# Mutating a minibinder against a NudB-like pyrophosphohydrolase

The target was a putative dihydroneopterin triphosphate pyrophosphohydrolase, a NudB-like protein of the actinobacterial type, from Pseudomonadota.

Target sequence: MSDTVRRGERFVTRHAVRVILIDSNQSVLLLSTKDASNPDFIESWEVPGGGANPNESIHETAIREILEETGIKLTSDDLSNPLWKRDVLYSYRGERRLQHETICIAHINKSSPRLNLSGREPFETEDHQRYKWWSVKELQNTRATLYPKSLGTHITALINQKTVEEPIEIWD

Starting minibinder, 68 residues: SWEKFWNDLKKLNEAGDNEKWRKYILEKIPEVEKLLKKAEKDGSKDAKYYKIILIQFDYVLKQIKAQE

Folding the sequences together gives this model.
């Protein structure tokens, strides 16, 4: 790839939206990511979401990304207003990213429903991707790597639709 | 604005000249620190971004040193 010839990471800016999906048991959906091509990659459990397209609203981004990643169909009425606006500085796949990130919640009226992951690239073999509905207690006590890093600290406030004041997250 | 510094780092990264990159960063640190103090005094949202720029400066200096 052409950017692997450079001596450093490409610097990019992204806008992203994430959705804390909360089921009828107050469990939270996280998706796992591994990089099978990188033996040093630490598996992380991430709140689902992704980059905004040009001219998408926060809710439009959330609805599209959640459908693509989980198969769950949301409407704007299912989504909170933004509860956590933050900036994340991290490296991924040859990019050093400054990401402007907005996090909303959505309650779903099912108990830990099975997901449809076919909207992701099902034939790529780069990662084993799994999902889990995590209890609040699990999130607060886990030693696993979470994204956001402080999700366990803030999850009770977020479930109660309170805003979070942690505006910066740095990886590395 | 803070975007200037981010875009300058991007341009210097694309140029591939570590010594120009190091020189730029060392020269700009006092300027960004002054801008941060002013933004904090003024209650500007830019204060957050000047902090991020300083963190990224340190990150880049460490990456350059690791390549030597």
């Amino acid at each position: 790839m052409s950017d692997t010839v450079r001596r450093g990471e490409r610097f990019v800016t992204r806008h992203a939206v994430r959705v804390i999906l909360i089921d009828s048991n107050q469990s939270v959906l996280l998706l796992s990511t591994k990089d099978a091509s990188n033996p040093d990659f630490i598996e992380s459990w991430e709140v689902p979401g992704g980059g905004a397209n040009p001219n998408e609203s926060i809710h439009e981004t959330a609805i599209r990304e959640i459908l693509e990643e989980t198969g769950i169909k949301l409407t704007s009425d299912d989504l909170s207003n933004p509860l956590w606006k933050r900036d994340v500085l991290y490296s991924y796949r040859g990019e050093r990213r400054l990401q402007h990130e907005t996090i909303c919640i959505a309650h779903i009226n099912k108990s830990s429903p099975r997901l449809n992951l076919s909207g992701r690239e099902p034939f790529e073999t780069e990662d084993h991707q799994r999902y889990k509905w995590w209890s609040v207690k699990e999130l607060q006590n886990t030693r696993a790597t979470l994204y956001p890093k402080s999700l366990g600290t803030h999850i009770t406030a977020l479930i109660n639709q309170k805003t979070v004041e942690e505006p910066i997250e740095i990886w590395d | 604005s803070w975007e200037k510094f981010w875009n300058d780092l991007k341009k210097l990264n694309e140029a591939g000249d570590n010594e120009k990159w190091r020189k730029y960063i060392l020269e700009k640190i006092p300027e960004v620190e002054k801008l941060l103090k002013k933004a904090e005094k003024d209650g500007s949202k830019d204060a957050k971004y000047y902090k991020i720029i300083l963190i990224q400066f340190d990150y880049v200096l460490k990456q350059i040193k690791a390549q030597e």

All structures and binding changes described here were predicted by computer, not measured.

## 1. W6→Y/K10→F/K48→W

The binder mutations W6→Y/K10→F/K48→W were predicted to diminish binding sharply against the starting design, which served as the parent. In the parent's first helix, W6 lay against target F11, L89 and L98, and K10 also touched F11. In its third helix, K48 formed a salt bridge with target D87. A smaller ring and a lost charge pair were plausible costs, but the candidate could not be placed reliably on the target, leaving the cause open.

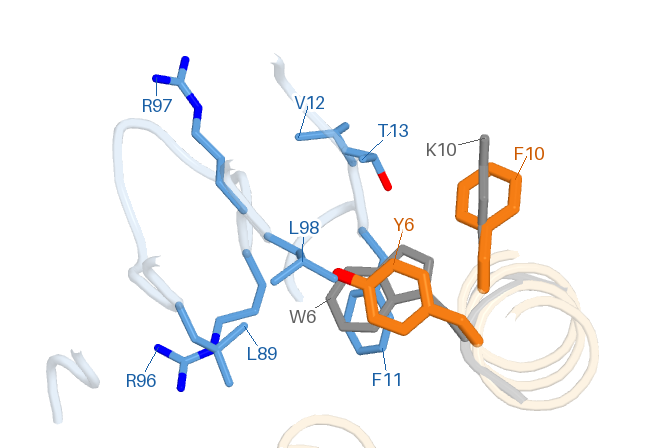
W6→Y and K10→F overlaid on the parent's pose, with old side chains in gray, new ones in orange, and target residues including F11, L89 and L98 in blue. Each close-up shows one of several predicted models, with close polar atoms joined by dashes; the text follows the consensus of the predictions, so the two can differ.

## 2. K48→E/Q56→E/Y59→A

With K48→E/Q56→E/Y59→A, the modelled interaction got much weaker. These positions lay along the third helix, where the parent's K48 paired with target D87, Q56 hydrogen-bonded to target R96, and Y59 hydrogen-bonded to target E9 and S91. No dependable complex emerged for the candidate. Glutamate at 48 may have repelled the aspartate, and alanine at 59 had no hydroxyl to offer, but neither was tested alone.

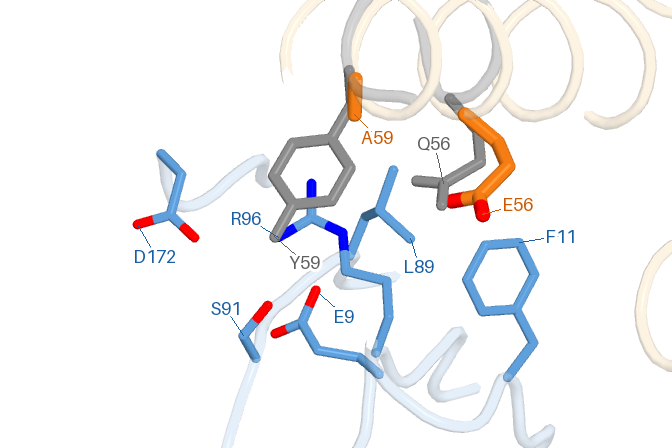
Y59→A and Q56→E overlaid on the parent's pose near target E9, S91 and R96.

## 3. N13→E

The single mutation N13→E was predicted to be very harmful. The parent's N13, in the first helix, hydrogen-bonded to the backbone of target E9. Glutamate is longer than asparagine and replaces a neutral amide with a negative charge. This parent apparently accommodated that poorly, although the candidate's placement was too uncertain to show why.

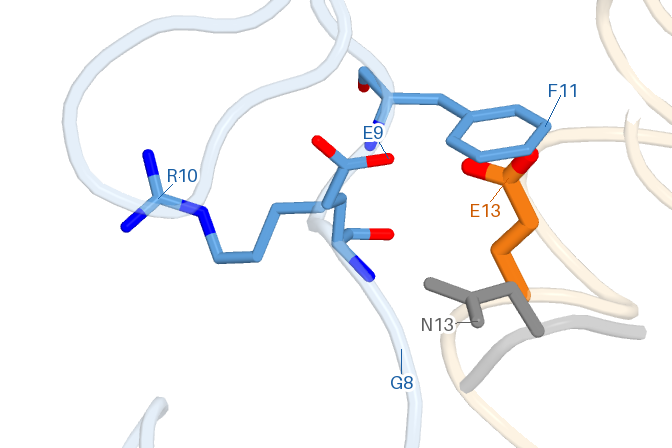
N13→E superimposed on the parent's pose beside target G8, E9, R10 and F11.

## 4. N13→T/Q56→H/Y59→L

The candidate carrying N13→T/Q56→H/Y59→L was predicted to bind far worse. Each mutation replaced a hydrogen-bonding residue: N13 had reached the backbone of target E9, Q56 had reached target R96, and Y59 had reached target E9 and S91. Leucine's side chain cannot make such bonds, while threonine and histidine present their polar groups differently. Disrupted bonding was a reasonable guess, with no trustworthy structure to confirm it.

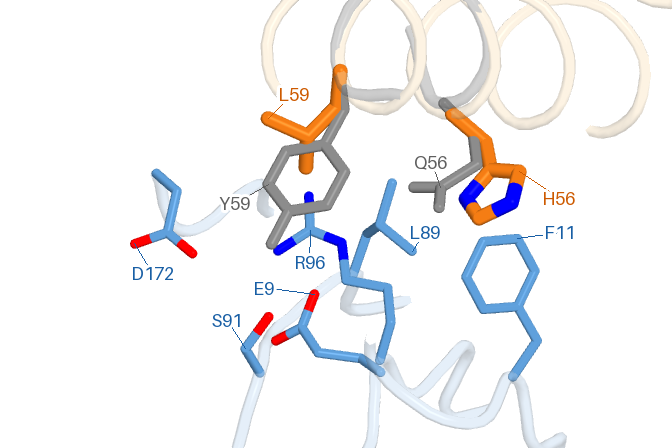
Y59→L and Q56→H overlaid on the parent's pose near target E9, F11, S91 and R96.

## 5. W6→T/K10→V/Y49→H

W6→T/K10→V/Y49→H was expected to reduce affinity greatly. Where W6 had covered target F11, L89 and L98, threonine only grazed target T13. Valine at 10 scarcely reached target F11, and histidine at 49 only brushed target D87, to which tyrosine had hydrogen-bonded.

Elsewhere, binder I55 gained contact with target L89, but binder W2 left target L98, and binder N13 and Q56 lost their hydrogen bonds. Together, the smaller side chains seemed to loosen the wider interface.

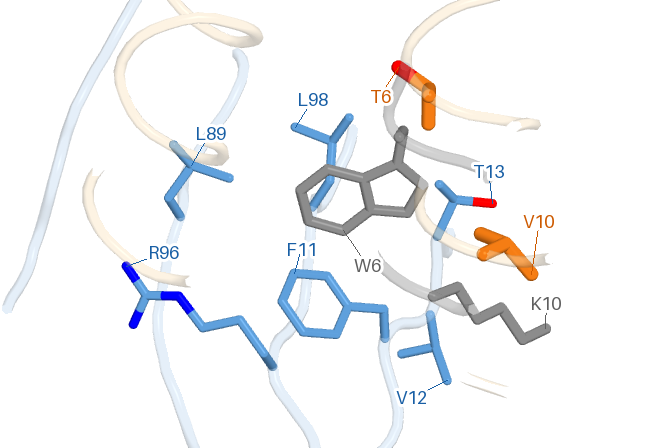
W6→T and K10→V beside target F11, T13, L89 and L98.

## 6. N13→R

N13→R was predicted to diminish binding. In place of asparagine's hydrogen bond to the backbone of target E9, arginine lay against target F11 and L98 and bonded to the backbone of target V12 and R96. Those contacts came with a different binding pose, however, so they were not simple additions to the parent's interface. A well-connected side chain can belong to a less favorable complex.

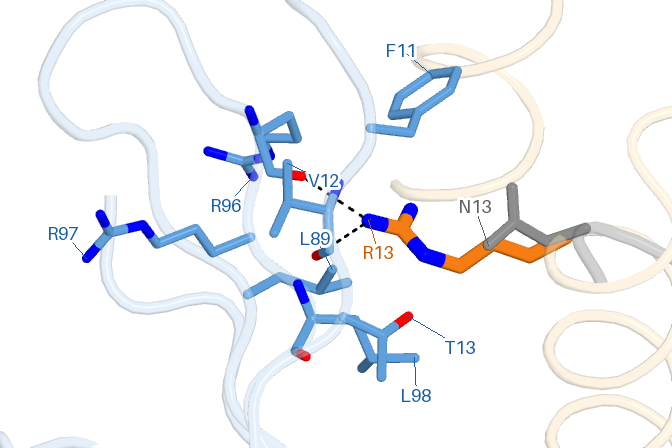
N13→R near target F11, V12, R96 and L98, with the parent laid onto the new pose.

## 7. N13→E/Y49→I/Q56→E

Combining N13→E/Y49→I/Q56→E made the modelled interaction far weaker. The parent's Y49 had hydrogen-bonded to target D87 and rested against target H100, and isoleucine offered neither its hydroxyl nor its ring. The glutamates replaced neutral amides that had bonded to the target's E9 backbone and R96. Without a reliable placement, these effects could not be separated.

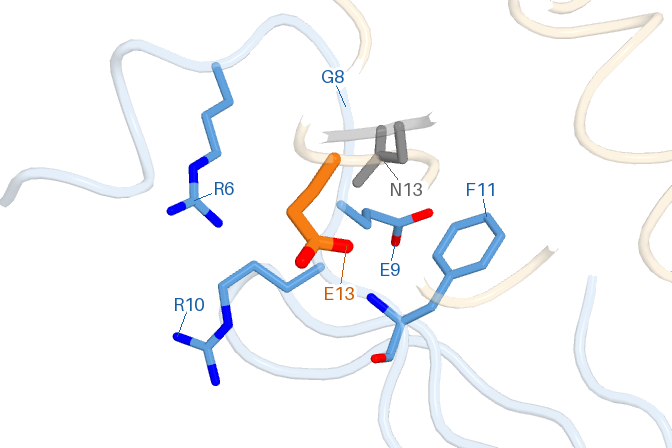
N13→E overlaid on the parent's pose near target R6, E9, R10 and F11.

## 8. Y59→M

On its own, Y59→M was predicted to be very harmful. Tyrosine had hydrogen-bonded to target E9 and S91 while lying against target R96. Methionine is flexible and nonpolar, and the candidate found no convincing position on the target. This isolated change suggested that the site depended on tyrosine's hydroxyl, its flat ring, or both.

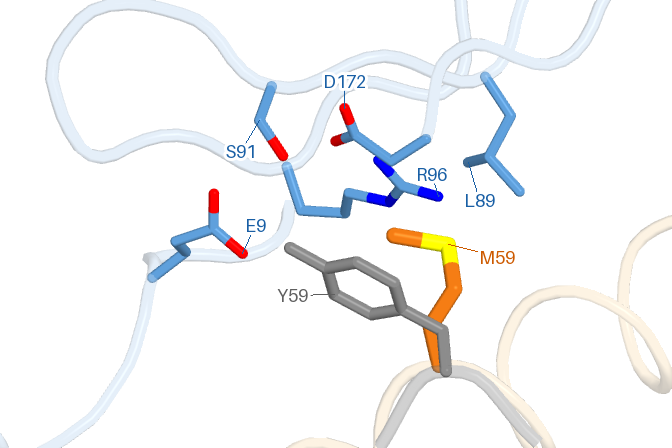
Y59→M superimposed on the parent's pose among target E9, S91, R96 and D172.

## 9. L9→S/N13→T/Q67→M

L9→S/N13→T/Q67→M was expected to reduce affinity substantially. Serine at 9 gave up leucine's contact with target F11. Threonine at 13 touched that ring but lacked the hydrogen bond to the backbone of target E9, and methionine at 67 lost glutamine's bond to the backbone of target R7. Binder W6 also parted from target L89. A looser hold on the target's N-terminal loop may have contributed.

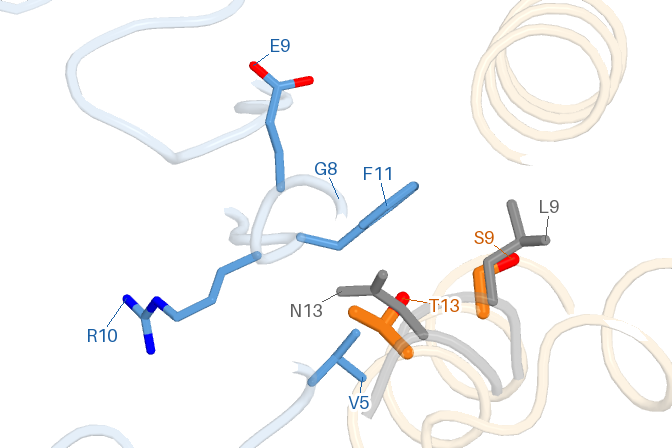
N13→T and L9→S beside target G8, E9, R10 and F11.

## 10. W2→Y

The W2→Y candidate was predicted to bind worse. Near the start of the first helix, tryptophan had rested against target L98 and H100. Tyrosine traded that packing for a hydrogen bond to H100. The broad surface of the larger ring appeared to be worth more here than the new polar contact.

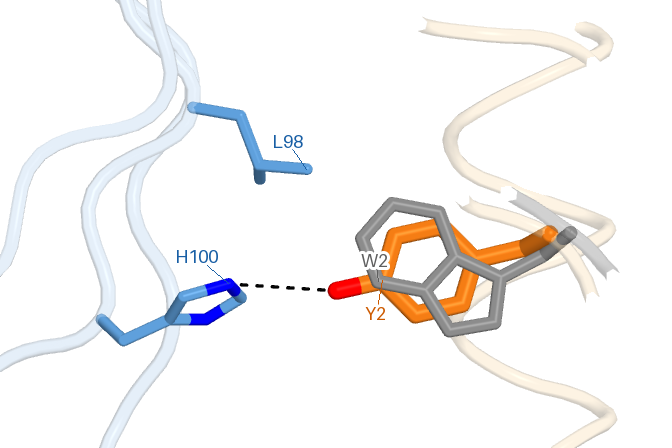
W2→Y next to target L98 and H100.

## 11. L9→V/K10→N/I55→L

With L9→V/K10→N/I55→L, the modelled interaction weakened greatly. The parent's L9 and K10 had both touched target F11, while its I55 met target I170. Valine and asparagine are shorter than the residues they replaced and less inclined to form helices, and leucine branches differently from isoleucine. Any of this could have mattered, but the candidate's contacts were too uncertain to tell.

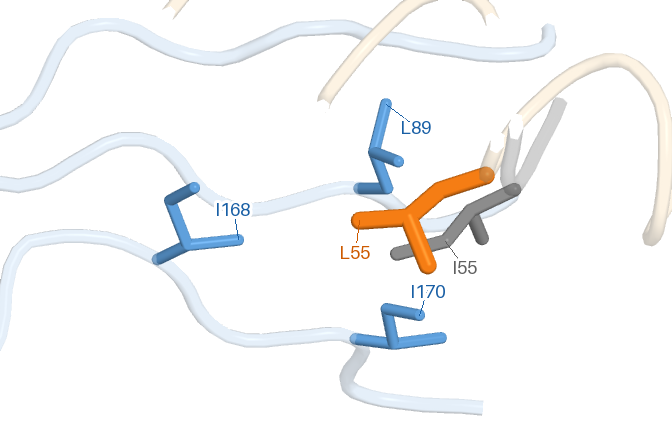
I55→L near target L89, I168 and I170.

## 12. D8→E

D8→E was predicted to boost binding, and this candidate became the parent. Neither aspartate nor glutamate at this first-helix position made a lasting contact with the target, so the contacts did not explain the gain. Glutamate generally suits helices better and may have steadied the one carrying binder W2, W6 and N13.

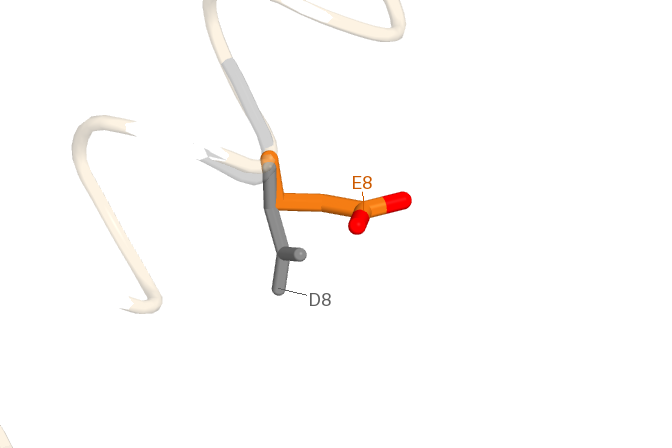
D8→E on the binder, with no target residue near enough to be drawn.

## 13. W2→R/L9→M/Y49→F

Against the new parent, W2→R/L9→M/Y49→F was predicted to bind much worse. Methionine at 9 kept the contact with target F11, but arginine at 2 lost tryptophan's packing against target L98 and H100. Phenylalanine at 49, lacking only tyrosine's hydroxyl, no longer held target D87 or H100. The hydrogen bond to D87 may have helped seat the ring, although the accompanying mutations prevented a firm conclusion.

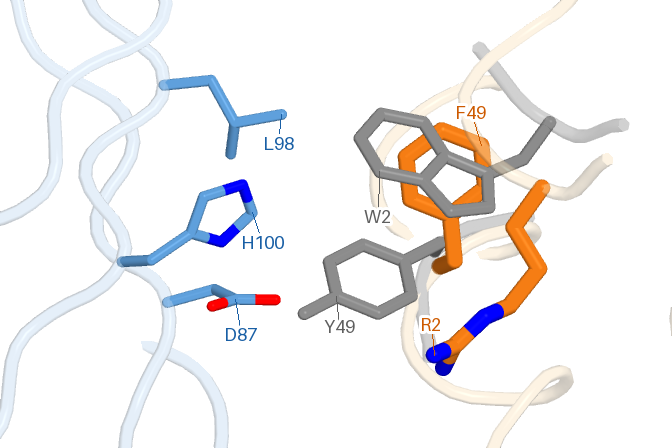
Y49→F and W2→R beside target D87, L98 and H100.

## 14. G16→Y

G16→Y was predicted to diminish binding severely. In the parent, this loop glycine hydrogen-bonded through its backbone to target R7. Tyrosine instead leaned on target F11, and binder K51 lost its contact with target I168. Glycine allows backbone angles that other residues resist, so the mutation may have disturbed the turn between the first two helices.

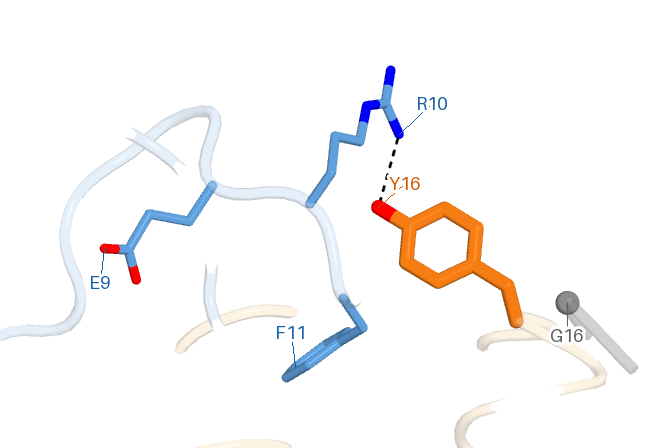
G16→Y near target E9, R10 and F11, with the parent laid onto the new pose.

## 15. L9→A/A15→E/Q56→N

L9→A/A15→E/Q56→N was expected to enhance affinity, and all three mutations joined D8→E in the parent. Alanine at 9 still touched target F11, while position 15 made no steady contact before or after. Asparagine at 56 preserved the hydrogen bond to target R96 and added packing against target L89. The shorter amide may have fitted this spot more snugly, but its contribution was not isolated.

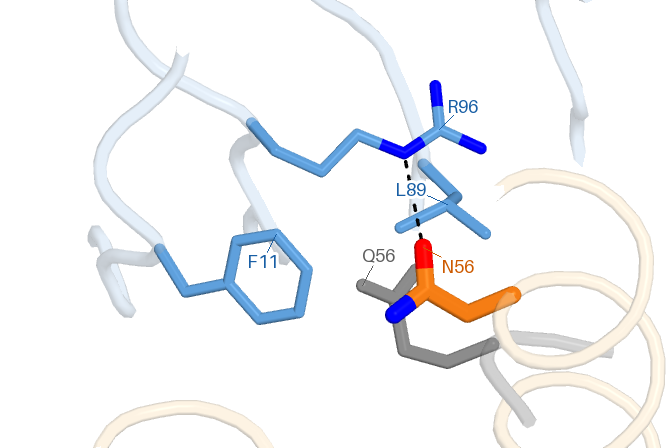
Q56→N among target F11, L89 and R96.

## 16. F5→Y/N13→E/W21→F

F5→Y/N13→E/W21→F was predicted to be helpful, and the candidate became the parent. Glutamate at 13 retained the hydrogen bond to the backbone of target E9 and the contact with target F11, and now also packed against E9. Phenylalanine at 21, in the second helix, met F11 as tryptophan had, while position 5 still had no steady target contact. Binder W6 exchanged a hydrogen bond to target T13 for packing.

N13→E alone had been predicted to be very harmful in the starting design. Its effect probably depended on the accompanying or inherited mutations, though the contacts did not reveal which.

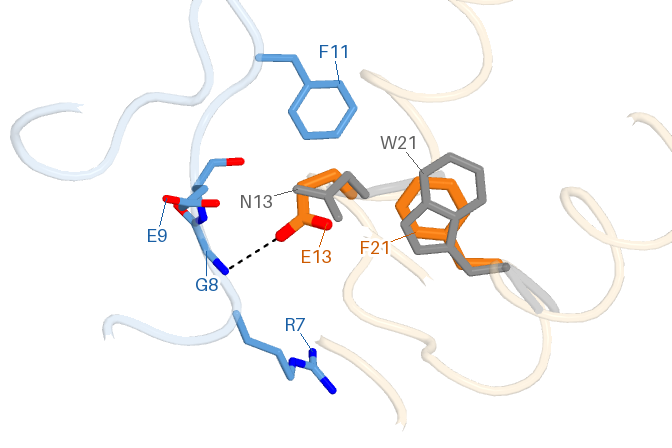
N13→E and W21→F beside target R7, G8, E9 and F11.

## 17. Y49→A/I55→W/Q63→M

The modelled interaction got far weaker with Y49→A/I55→W/Q63→M. Alanine removed the tyrosine that had engaged target D87 and H100, and tryptophan added bulk where isoleucine had met target I170. Binder Q63 had only skimmed target R6. Lost contacts at 49 and crowding at 55 were both plausible, but no reliable complex was available to distinguish them.

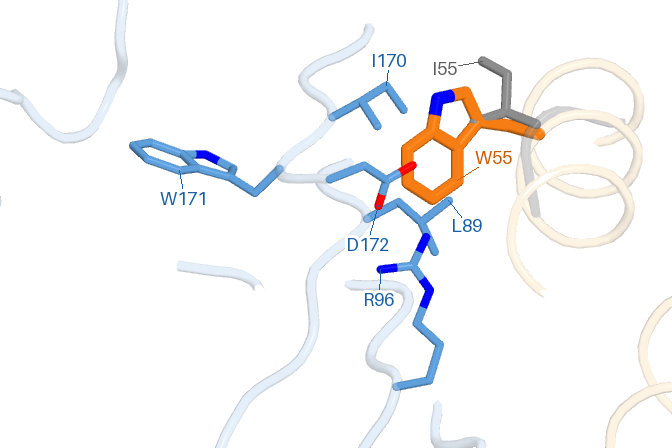
I55→W overlaid on the parent's pose near target L89, R96, I170 and D172.

## The final design

Candidate 16 was the best overall, carrying F5→Y/D8→E/L9→A/N13→E/A15→E/W21→F/Q56→N. It was predicted to bind far better than the starting design, and its interface was modelled with confidence.

Final sequence: SWEKYWNEAKKLEEEGDNEKFRKYILEKIPEVEKLLKKAEKDGSKDAKYYKIILINFDYVLKQIKAQE

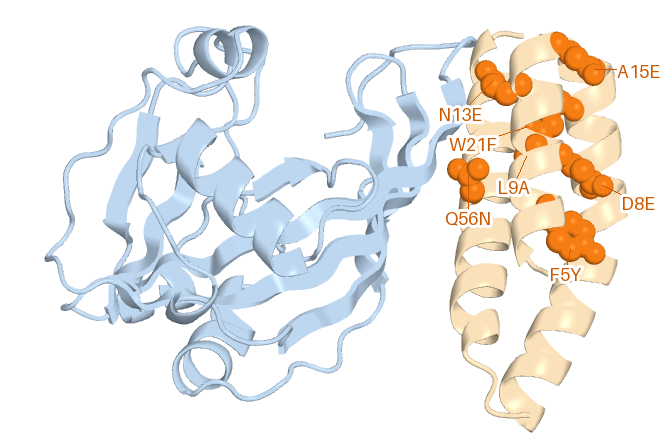
The whole final complex, with the target in pale blue, the binder in pale orange, and side chains that differ from the start as orange spheres.

## What this target wants from a binder

The predictions favored nonpolar cover for the target's strands. Binder W6 spanned target F11, T13, L89 and L98, with binder A9, K10, E13 and F21 also gathered around F11. Tryptophan was preferred to tyrosine at binder position 2, against target L98 and H100. Binder I52 and I55 extended the packing to target I168 and I170.

Around that patch, the favored designs kept specific polar contacts. Binder Y59, bonding to target E9 and S91, had the clearest support from a single mutation. Binder K48 and Y49 offered target D87 a positive charge and a hydroxyl, and a neutral amide at 56 bonded to target R96. Position 13 held the backbone of target E9, with asparagine or, in the final sequence context, glutamate.

The predictions argued against shrinking the aromatic residues at binder positions 2 and 59, or putting tyrosine in place of the loop glycine at 16. Changes at 6, 10, 48, 49 and 55 also fared poorly, though only combinations were tested. The favored changes were mostly modest: smaller side chains at 9, 21 and 56 that kept their contacts, and substitutions away from the interface, such as glutamate at 8.